The surface this antibody Fv covers on the MmcQ/YjbR family DNA-binding protein is made of a helix end, the glycine-containing loop after it, a hydrophobic patch on adjoining strands and a neighbouring acidic stretch. All structures and binding effects here are computed rather than measured, so they may be mistaken.

Target: MSYEQVISKIVREEGVEHSTMMSTPCIRYKGQFMSMMFDRENALIIKVSADRVNELIAQGRGLEFNFTKKRFKEWVLIPLDYEADYESYIYEALEYAKTKA

Starting design: VH: QVQLVQSGAEVKKPGSSVKVSCKASGGSFTKGLFSWVRQAPGQGLEYLGWIWPYFNAAKYNEKFKGRVTITADKSTSTAYMELSSLRSEDTAVYYCARFIPETKKTGKDEFYWGQGTMVTVSS VL: DVVMTQSPLSLPVTLGQPASISCRSSQSLLDSSGNNMLYWFQQRPGQSPRRLIYKASNRDSGVPDRFSGSGSGTDFTLKISRVEAEDVGVYYCMQLLTFEMTFGQGTKLEIK

Predicted starting complex, target first:
Amino acid sequence: MSYEQVISKIVREEGVEHSTMMSTPCIRYKGQFMSMMFDRENALIIKVSADRVNELIAQGRGLEFNFTKKRFKEWVLIPLDYEADYESYIYEALEYAKTKA
Amino acid sequence: QVQLVQSGAEVKKPGSSVKVSCKASGGSFTKGLFSWVRQAPGQGLEYLGWIWPYFNAAKYNEKFKGRVTITADKSTSTAYMELSSLRSEDTAVYYCARFIPETKKTGKDEFYWGQGTMVTVSS
Amino acid sequence: DVVMTQSPLSLPVTLGQPASISCRSSQSLLDSSGNNMLYWFQQRPGQSPRRLIYKASNRDSGVPDRFSGSGSGTDFTLKISRVEAEDVGVYYCMQLLTFEMTFGQGTKLEIK
């Protein structure tokens, strides 16, 4: 599913809402950042554990977010090649956000 | 069908640099990663690094830190590896390889090798 | 650092007989999805490597069914049920769990 198709579905989940991050539309769970599209790289950002980020990078499925002075160890960029898997990744982000709430 | 065609053999002097090309055809150039692996005569396979053209991001084997540079040119669908400060120990066949991780639609990862490029370092 | 250890390093085999190659890793190659990130390659004399097995047990396209992979975690095996003359070459295991691609030393298969 595309990002837009996934967010239209997942915002019906309790606690999930439309929001912004650095002036970009995103989704959050009870204020916890979950996911957004990163237009500069045409890639999905999800927030998951640092260990999961490293695993996704090691499998060639993602890359660390390294576009700001602050390093975001829990952010991973997922290329559009994996659009078919975006629903699964965004639900991973939801489950991670629930552990932080 | 994915194919990887490398540049021709090279003879280099110690202290110089070599840049090997790997032209990809078949499929989208930005899918997956390109890796460089070398094999000295009679020896095993040794990883140098990789590049993900989609992100223009490269990572390297620490052993070669500072001597190897891996780049990609999307307009020509070509990956490059440049090795500097060449020594006789760098004499090897240099392979490019391509790894395309599976998706829900493909269900299978893919791995392709180039034909190899012999680099000889001698005085 | 992941260390990959193959045995034997030299494998003389009679035509038509089975062959078995062991690969051990210093740490588990299971990812969080339950995939074993272990690969087998064949390199015939004078040729590039060719993938035989991906994710421990899956035969790549065009690989004869006499080749099979098995194992999980740290211990893996490549088997050839009936060795043919074209199977001469060096066999490598490789891990992709950490993406610093790590190869075993290679196993040289020869017909005796």

Numbering runs sequentially along each chain, not by an antibody scheme. At the start, CDR-H2 covers the target's hydrophobic patch of Ala43, Leu63, Leu77 and Pro79, CDR-H3 reaches from target Gln59 and Arg61 across to Tyr82 and Asp85, and VL meets the helix at target Glu55, Ala58 and Gln59.

The first design carries VH T30K/F55R. VH Thr30 only grazes target Asp81, while VH Phe55 lies across the hydrophobic patch and target Glu41. Predicted affinity falls sharply relative to the start, and no reliable bound structure emerges. Putting a charge on that greasy surface is the likely cost, although the two mutations cannot be separated.

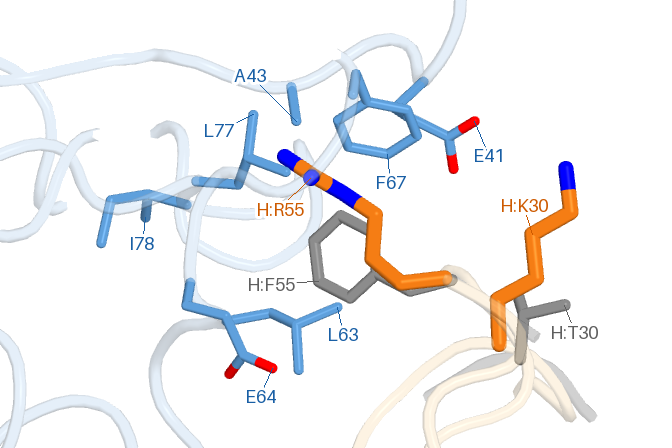
VH T30K/F55R laid onto the earlier pose near target Ala43, Leu63 and Leu77, with old side chains gray, new ones orange and target residues blue. In every panel, a dashed line is a polar contact in that particular model; a bond that most other predictions lack is treated as absent in the text.

VH A57I changes a CDR-H2 alanine whose methyl group rests against target Leu63. The result is a large fall in predicted affinity, with the Fv's placement left uncertain. Isoleucine suits a leucine neighbour chemically, so its branched bulk is probably the trouble.

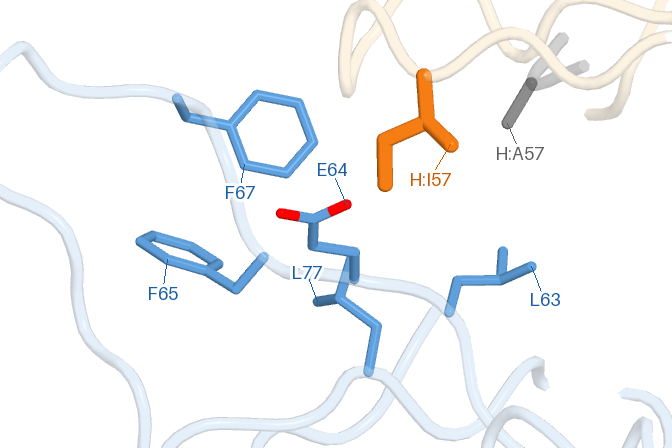
VH A57I with target Leu63, Glu64, Phe65, Phe67 and Leu77.

VH A57F puts an aromatic ring at the same spot beside target Leu63. Again predicted affinity falls steeply, and the complex cannot be modelled with confidence. Two differently shaped hydrophobes faring alike suggests there is little room here.

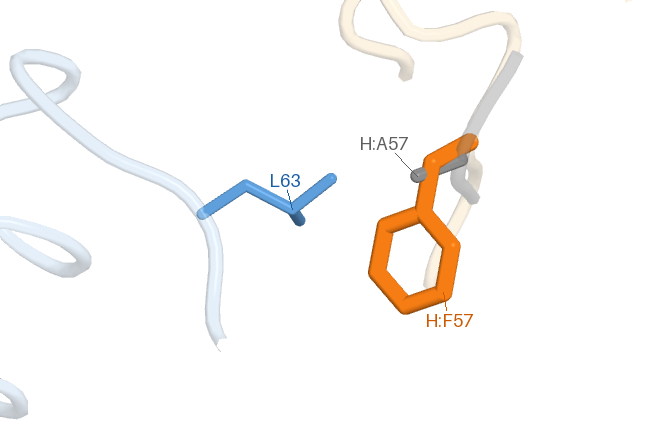
VH A57F beside target Leu63.

In CDR-H1, VH L33F replaces a leucine that sits on target Gly60. Predicted affinity falls far below that of the start. There is no trustworthy structure to inspect, but contact with a glycine means lying close to the main chain, which may not make way for a rigid ring.

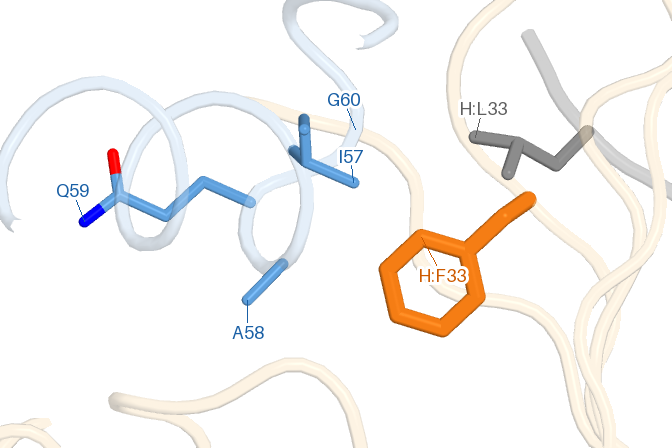
VH L33F with target Ile57, Ala58, Gln59 and Gly60.

VH T103Y alters the CDR-H3 threonine that leans on target Tyr82. This brings a heavy fall in predicted affinity and no dependable binding mode. Tyrosines can stack together, but a space that fits threonine plausibly cannot take a second ring.

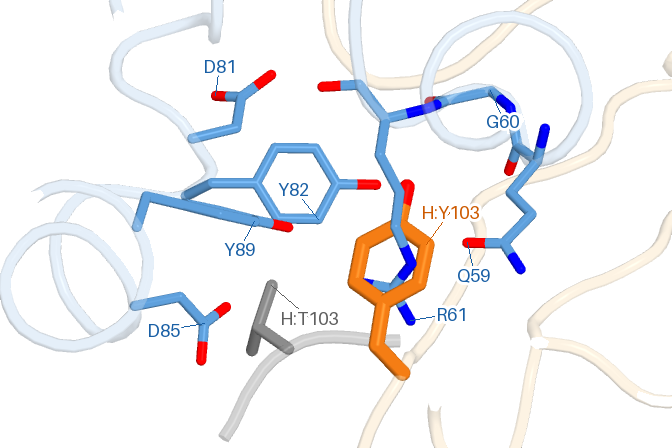
VH T103Y laid onto the earlier pose near target Arg61, Tyr82, Asp85 and Tyr89.

VL S33K, also made on the starting design, changes a CDR-L1 serine with no consistent target contact. Predicted affinity rises, making this the best design so far, and the mutation is carried forward. The lysine forms a salt bridge with target Glu92 and lies against target Arg52, while VH Tyr54 picks up contact with target Asp81. The salt bridge and added packing apparently outweigh repulsion from the arginine.

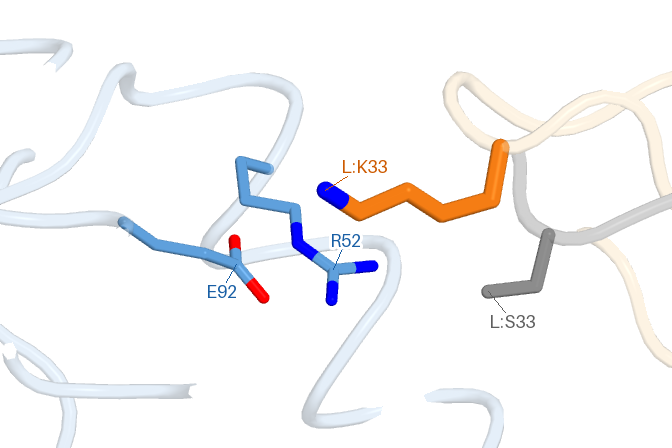
VL S33K with target Arg52 and Glu92.

VH W52D replaces a CDR-H2 tryptophan that, in this background, touches target Ile57 and Leu63. Against the best design so far, predicted affinity falls a long way, and the Fv has no convincing placement. A carboxylate is expensive to strip of water, and it may be especially unwelcome near the loop's backbone carbonyls on an already acidic surface.

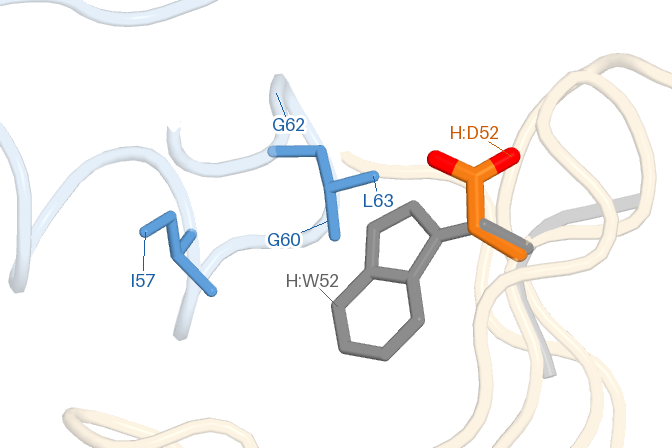
VH W52D laid onto the earlier pose near target Ile57, Gly60, Gly62 and Leu63.

VH Y54L/P101T changes two loops at once. VH Tyr54 hydrogen-bonds to the backbone of target Asn42 and Leu80 and rests on Pro79 and Asp81, while VH Pro101 fits against target Gly60, Arg61 and Tyr82. The fall in predicted affinity is large, and the modelled complex is unreliable. Leucine cannot make the hydroxyl's hydrogen bonds and threonine may loosen CDR-H3, so either could be responsible.

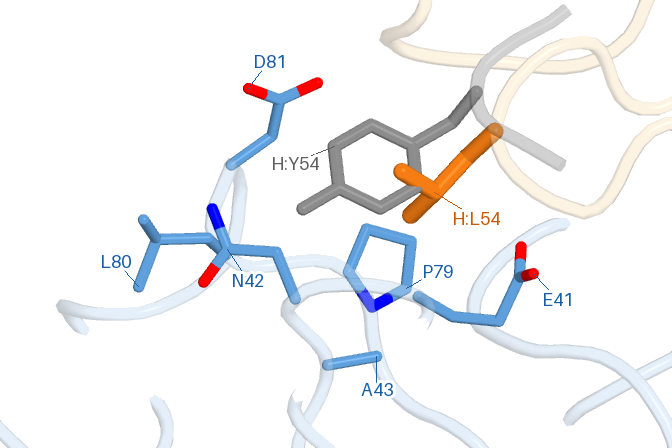
VH Y54L laid onto the earlier pose near target Asn42, Pro79, Leu80 and Asp81.

VH Y54V/F55Y changes that same backbone-binding tyrosine along with the phenylalanine on the hydrophobic patch. Predicted affinity falls sharply, leaving no credible contacts to read. Valine lacks tyrosine's reach, and a hydroxyl at VH 55 might be buried without a partner, but the design isolates neither effect.

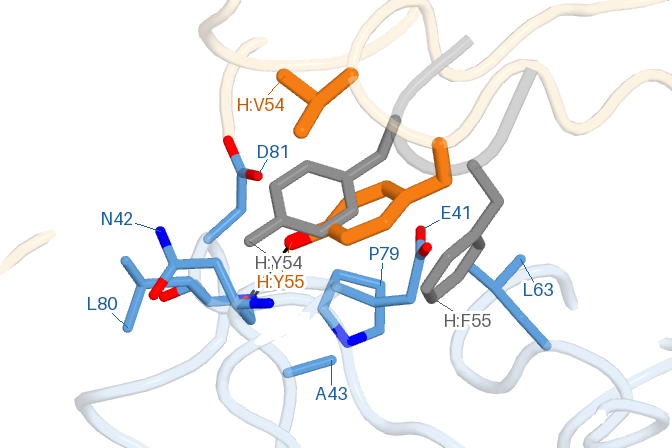
VH Y54V/F55Y with target Asn42, Ala43, Leu63, Pro79 and Leu80.

VH W52A swaps the tryptophan beside target Ile57 and Leu63 for alanine. Predicted affinity rises greatly, and the mutation joins VL S33K in the best design so far. The alanine makes no lasting contact itself, but VH Phe55 now reaches target Gly62 and VL Lys33 adds packing against target Glu92. The indole was probably crowding the target loop, and alanine relieves that without bringing aspartate's charge.

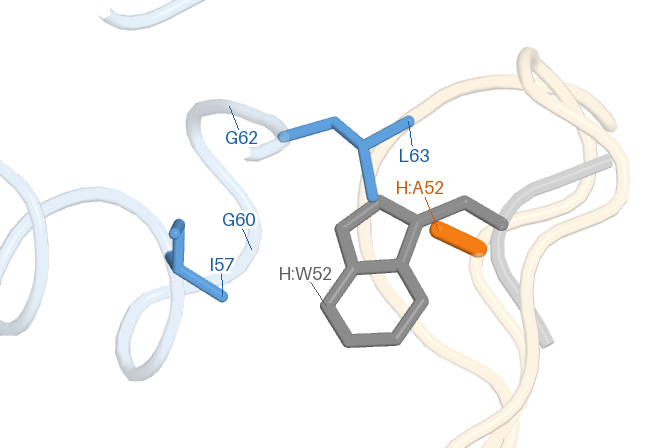
VH W52A with target Ile57, Gly60, Gly62 and Leu63.

In VH K31Y/Y54R, both original residues touch target Asp81, and the tyrosine also holds the backbone of target Asn42 and Leu80. A steep fall in predicted affinity follows, with no well-defined complex. Arginine might seem a match for this acidic region, but it probably cannot reproduce the tyrosine's fit. Losing the lysine may contribute as well.

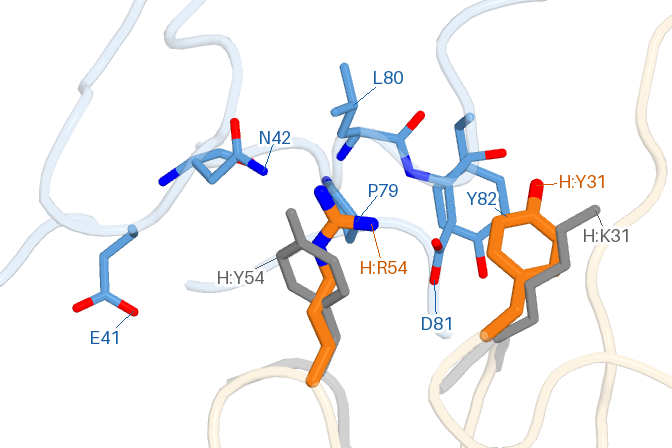
VH K31Y/Y54R laid onto the earlier pose near target Asn42, Leu80, Asp81 and Tyr82.

VH K31R/F55L replaces the lysine on target Asp81 and the phenylalanine spanning target Gly62 and the hydrophobic patch. Predicted affinity falls heavily, and the binding geometry is uncertain. Charge and hydrophobicity are both conserved, which points to shape: leucine may cover the patch less well than a flat ring, though the arginine cannot be ruled out.

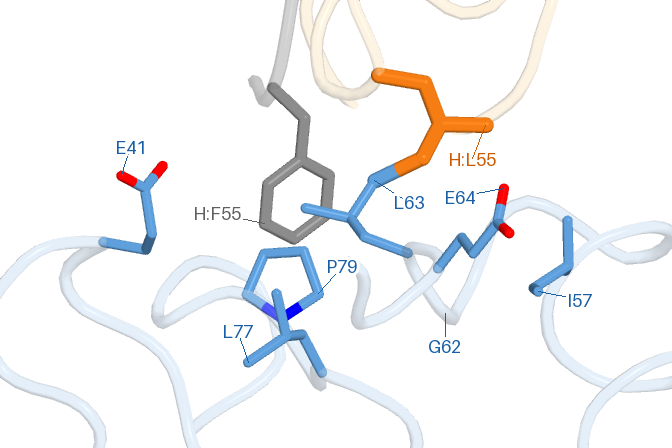
VH F55L with target Gly62, Leu63, Leu77 and Pro79.

VH A52N/K105E changes an alanine that stays largely clear of the target and a CDR-H3 lysine that just brushes target Ala84. Predicted affinity rises, and both mutations are kept alongside VL S33K. VH Asn52 lightly meets target Gly60 and Gly62, and VH Glu105 settles against Ala84. Elsewhere, VH Lys31 gains contact with target Tyr82 and VH Ala57 loses its contact with Leu63. A modest, neutral side chain may fill the space at VH 52 without crowding it, but the gain could come from either mutation.

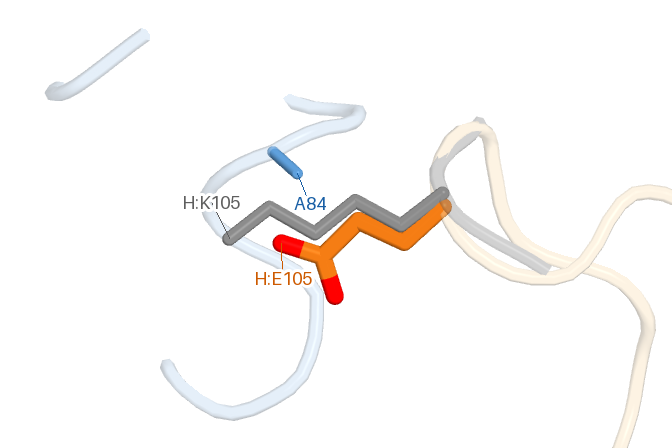
VH K105E beside target Ala84.

VH F99N replaces a CDR-H3 ring lying against target Gln59. Predicted affinity is essentially unchanged, so the best design so far keeps its phenylalanine. The asparagine hydrogen-bonds to the Gln59 backbone, VH Ala57 regains target Leu63, and VL Phe99 loses target Ala58. These gains and losses seem to cancel.

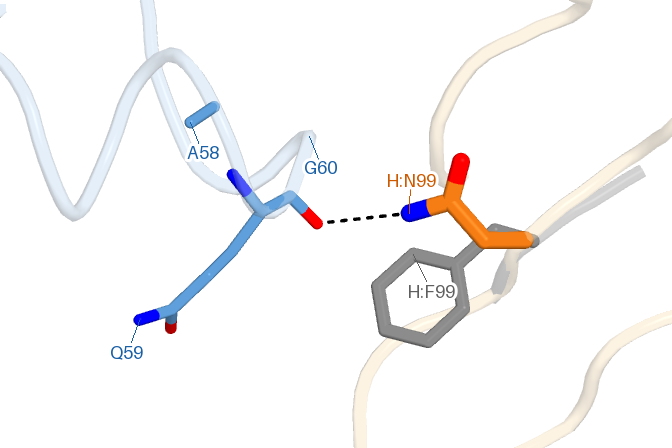
VH F99N with target Ala58, Gln59 and Gly60.

VH T103K changes the threonine next to target Tyr82. Predicted affinity falls by a wide margin. The lysine makes a backbone hydrogen bond with target Arg61, VH Glu105 gains a salt bridge to target Arg52 and contact with Arg61, and VH Ala57 touches target Leu63 again. However, target Tyr82 loses its contacts with VH positions 31, 32 and 103, and VH Phe55 slips off target Gly62. As with tyrosine here, a larger side chain probably disturbs the fit around Tyr82, and the new polar contacts do not make up for it.

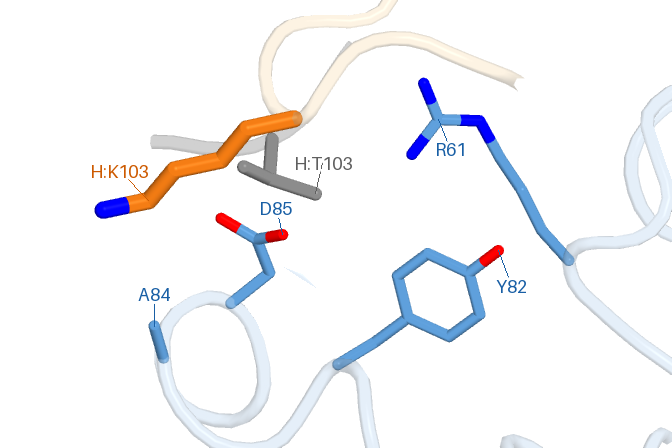
VH T103K with target Arg61, Tyr82, Ala84 and Asp85.

The best design overall differs from the start by VH W52N/K105E and VL S33K. Its predicted affinity is far higher, and its interface is modelled with confidence.

Final design: VH: QVQLVQSGAEVKKPGSSVKVSCKASGGSFTKGLFSWVRQAPGQGLEYLGWINPYFNAAKYNEKFKGRVTITADKSTSTAYMELSSLRSEDTAVYYCARFIPETKETGKDEFYWGQGTMVTVSS VL: DVVMTQSPLSLPVTLGQPASISCRSSQSLLDSKGNNMLYWFQQRPGQSPRRLIYKASNRDSGVPDRFSGSGSGTDFTLKISRVEAEDVGVYYCMQLLTFEMTFGQGTKLEIK

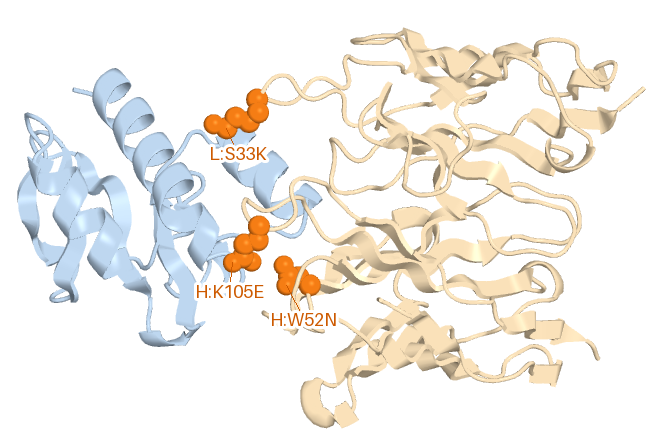
The whole final complex, with the target pale blue, the Fv pale orange and the side chains that differ from the start as orange spheres.

For this target, the predictions favor an aromatic pair in CDR-H2: VH Phe55 on the hydrophobic patch, and VH Tyr54 hydrogen-bonded to the backbone of target Asn42 and Leu80. Every design that alters either fares much worse, though always with two mutations at once. They also favor keeping VH Lys31, Gly32, Pro101 and a compact Thr103 around target Tyr82. At the edge, a lysine at VL 33 can reach target Glu92, glutamate is acceptable at VH 105, and VH 99 takes either phenylalanine or asparagine.

Facing the target loop from Gly60 to Leu63, the predictions favor restraint: a small, uncharged residue such as alanine or asparagine at VH 52, alanine at VH 57 and leucine at VH 33. The things to avoid are tryptophan or a negative charge at VH 52, and extra bulk at VH 33, 57 or 103.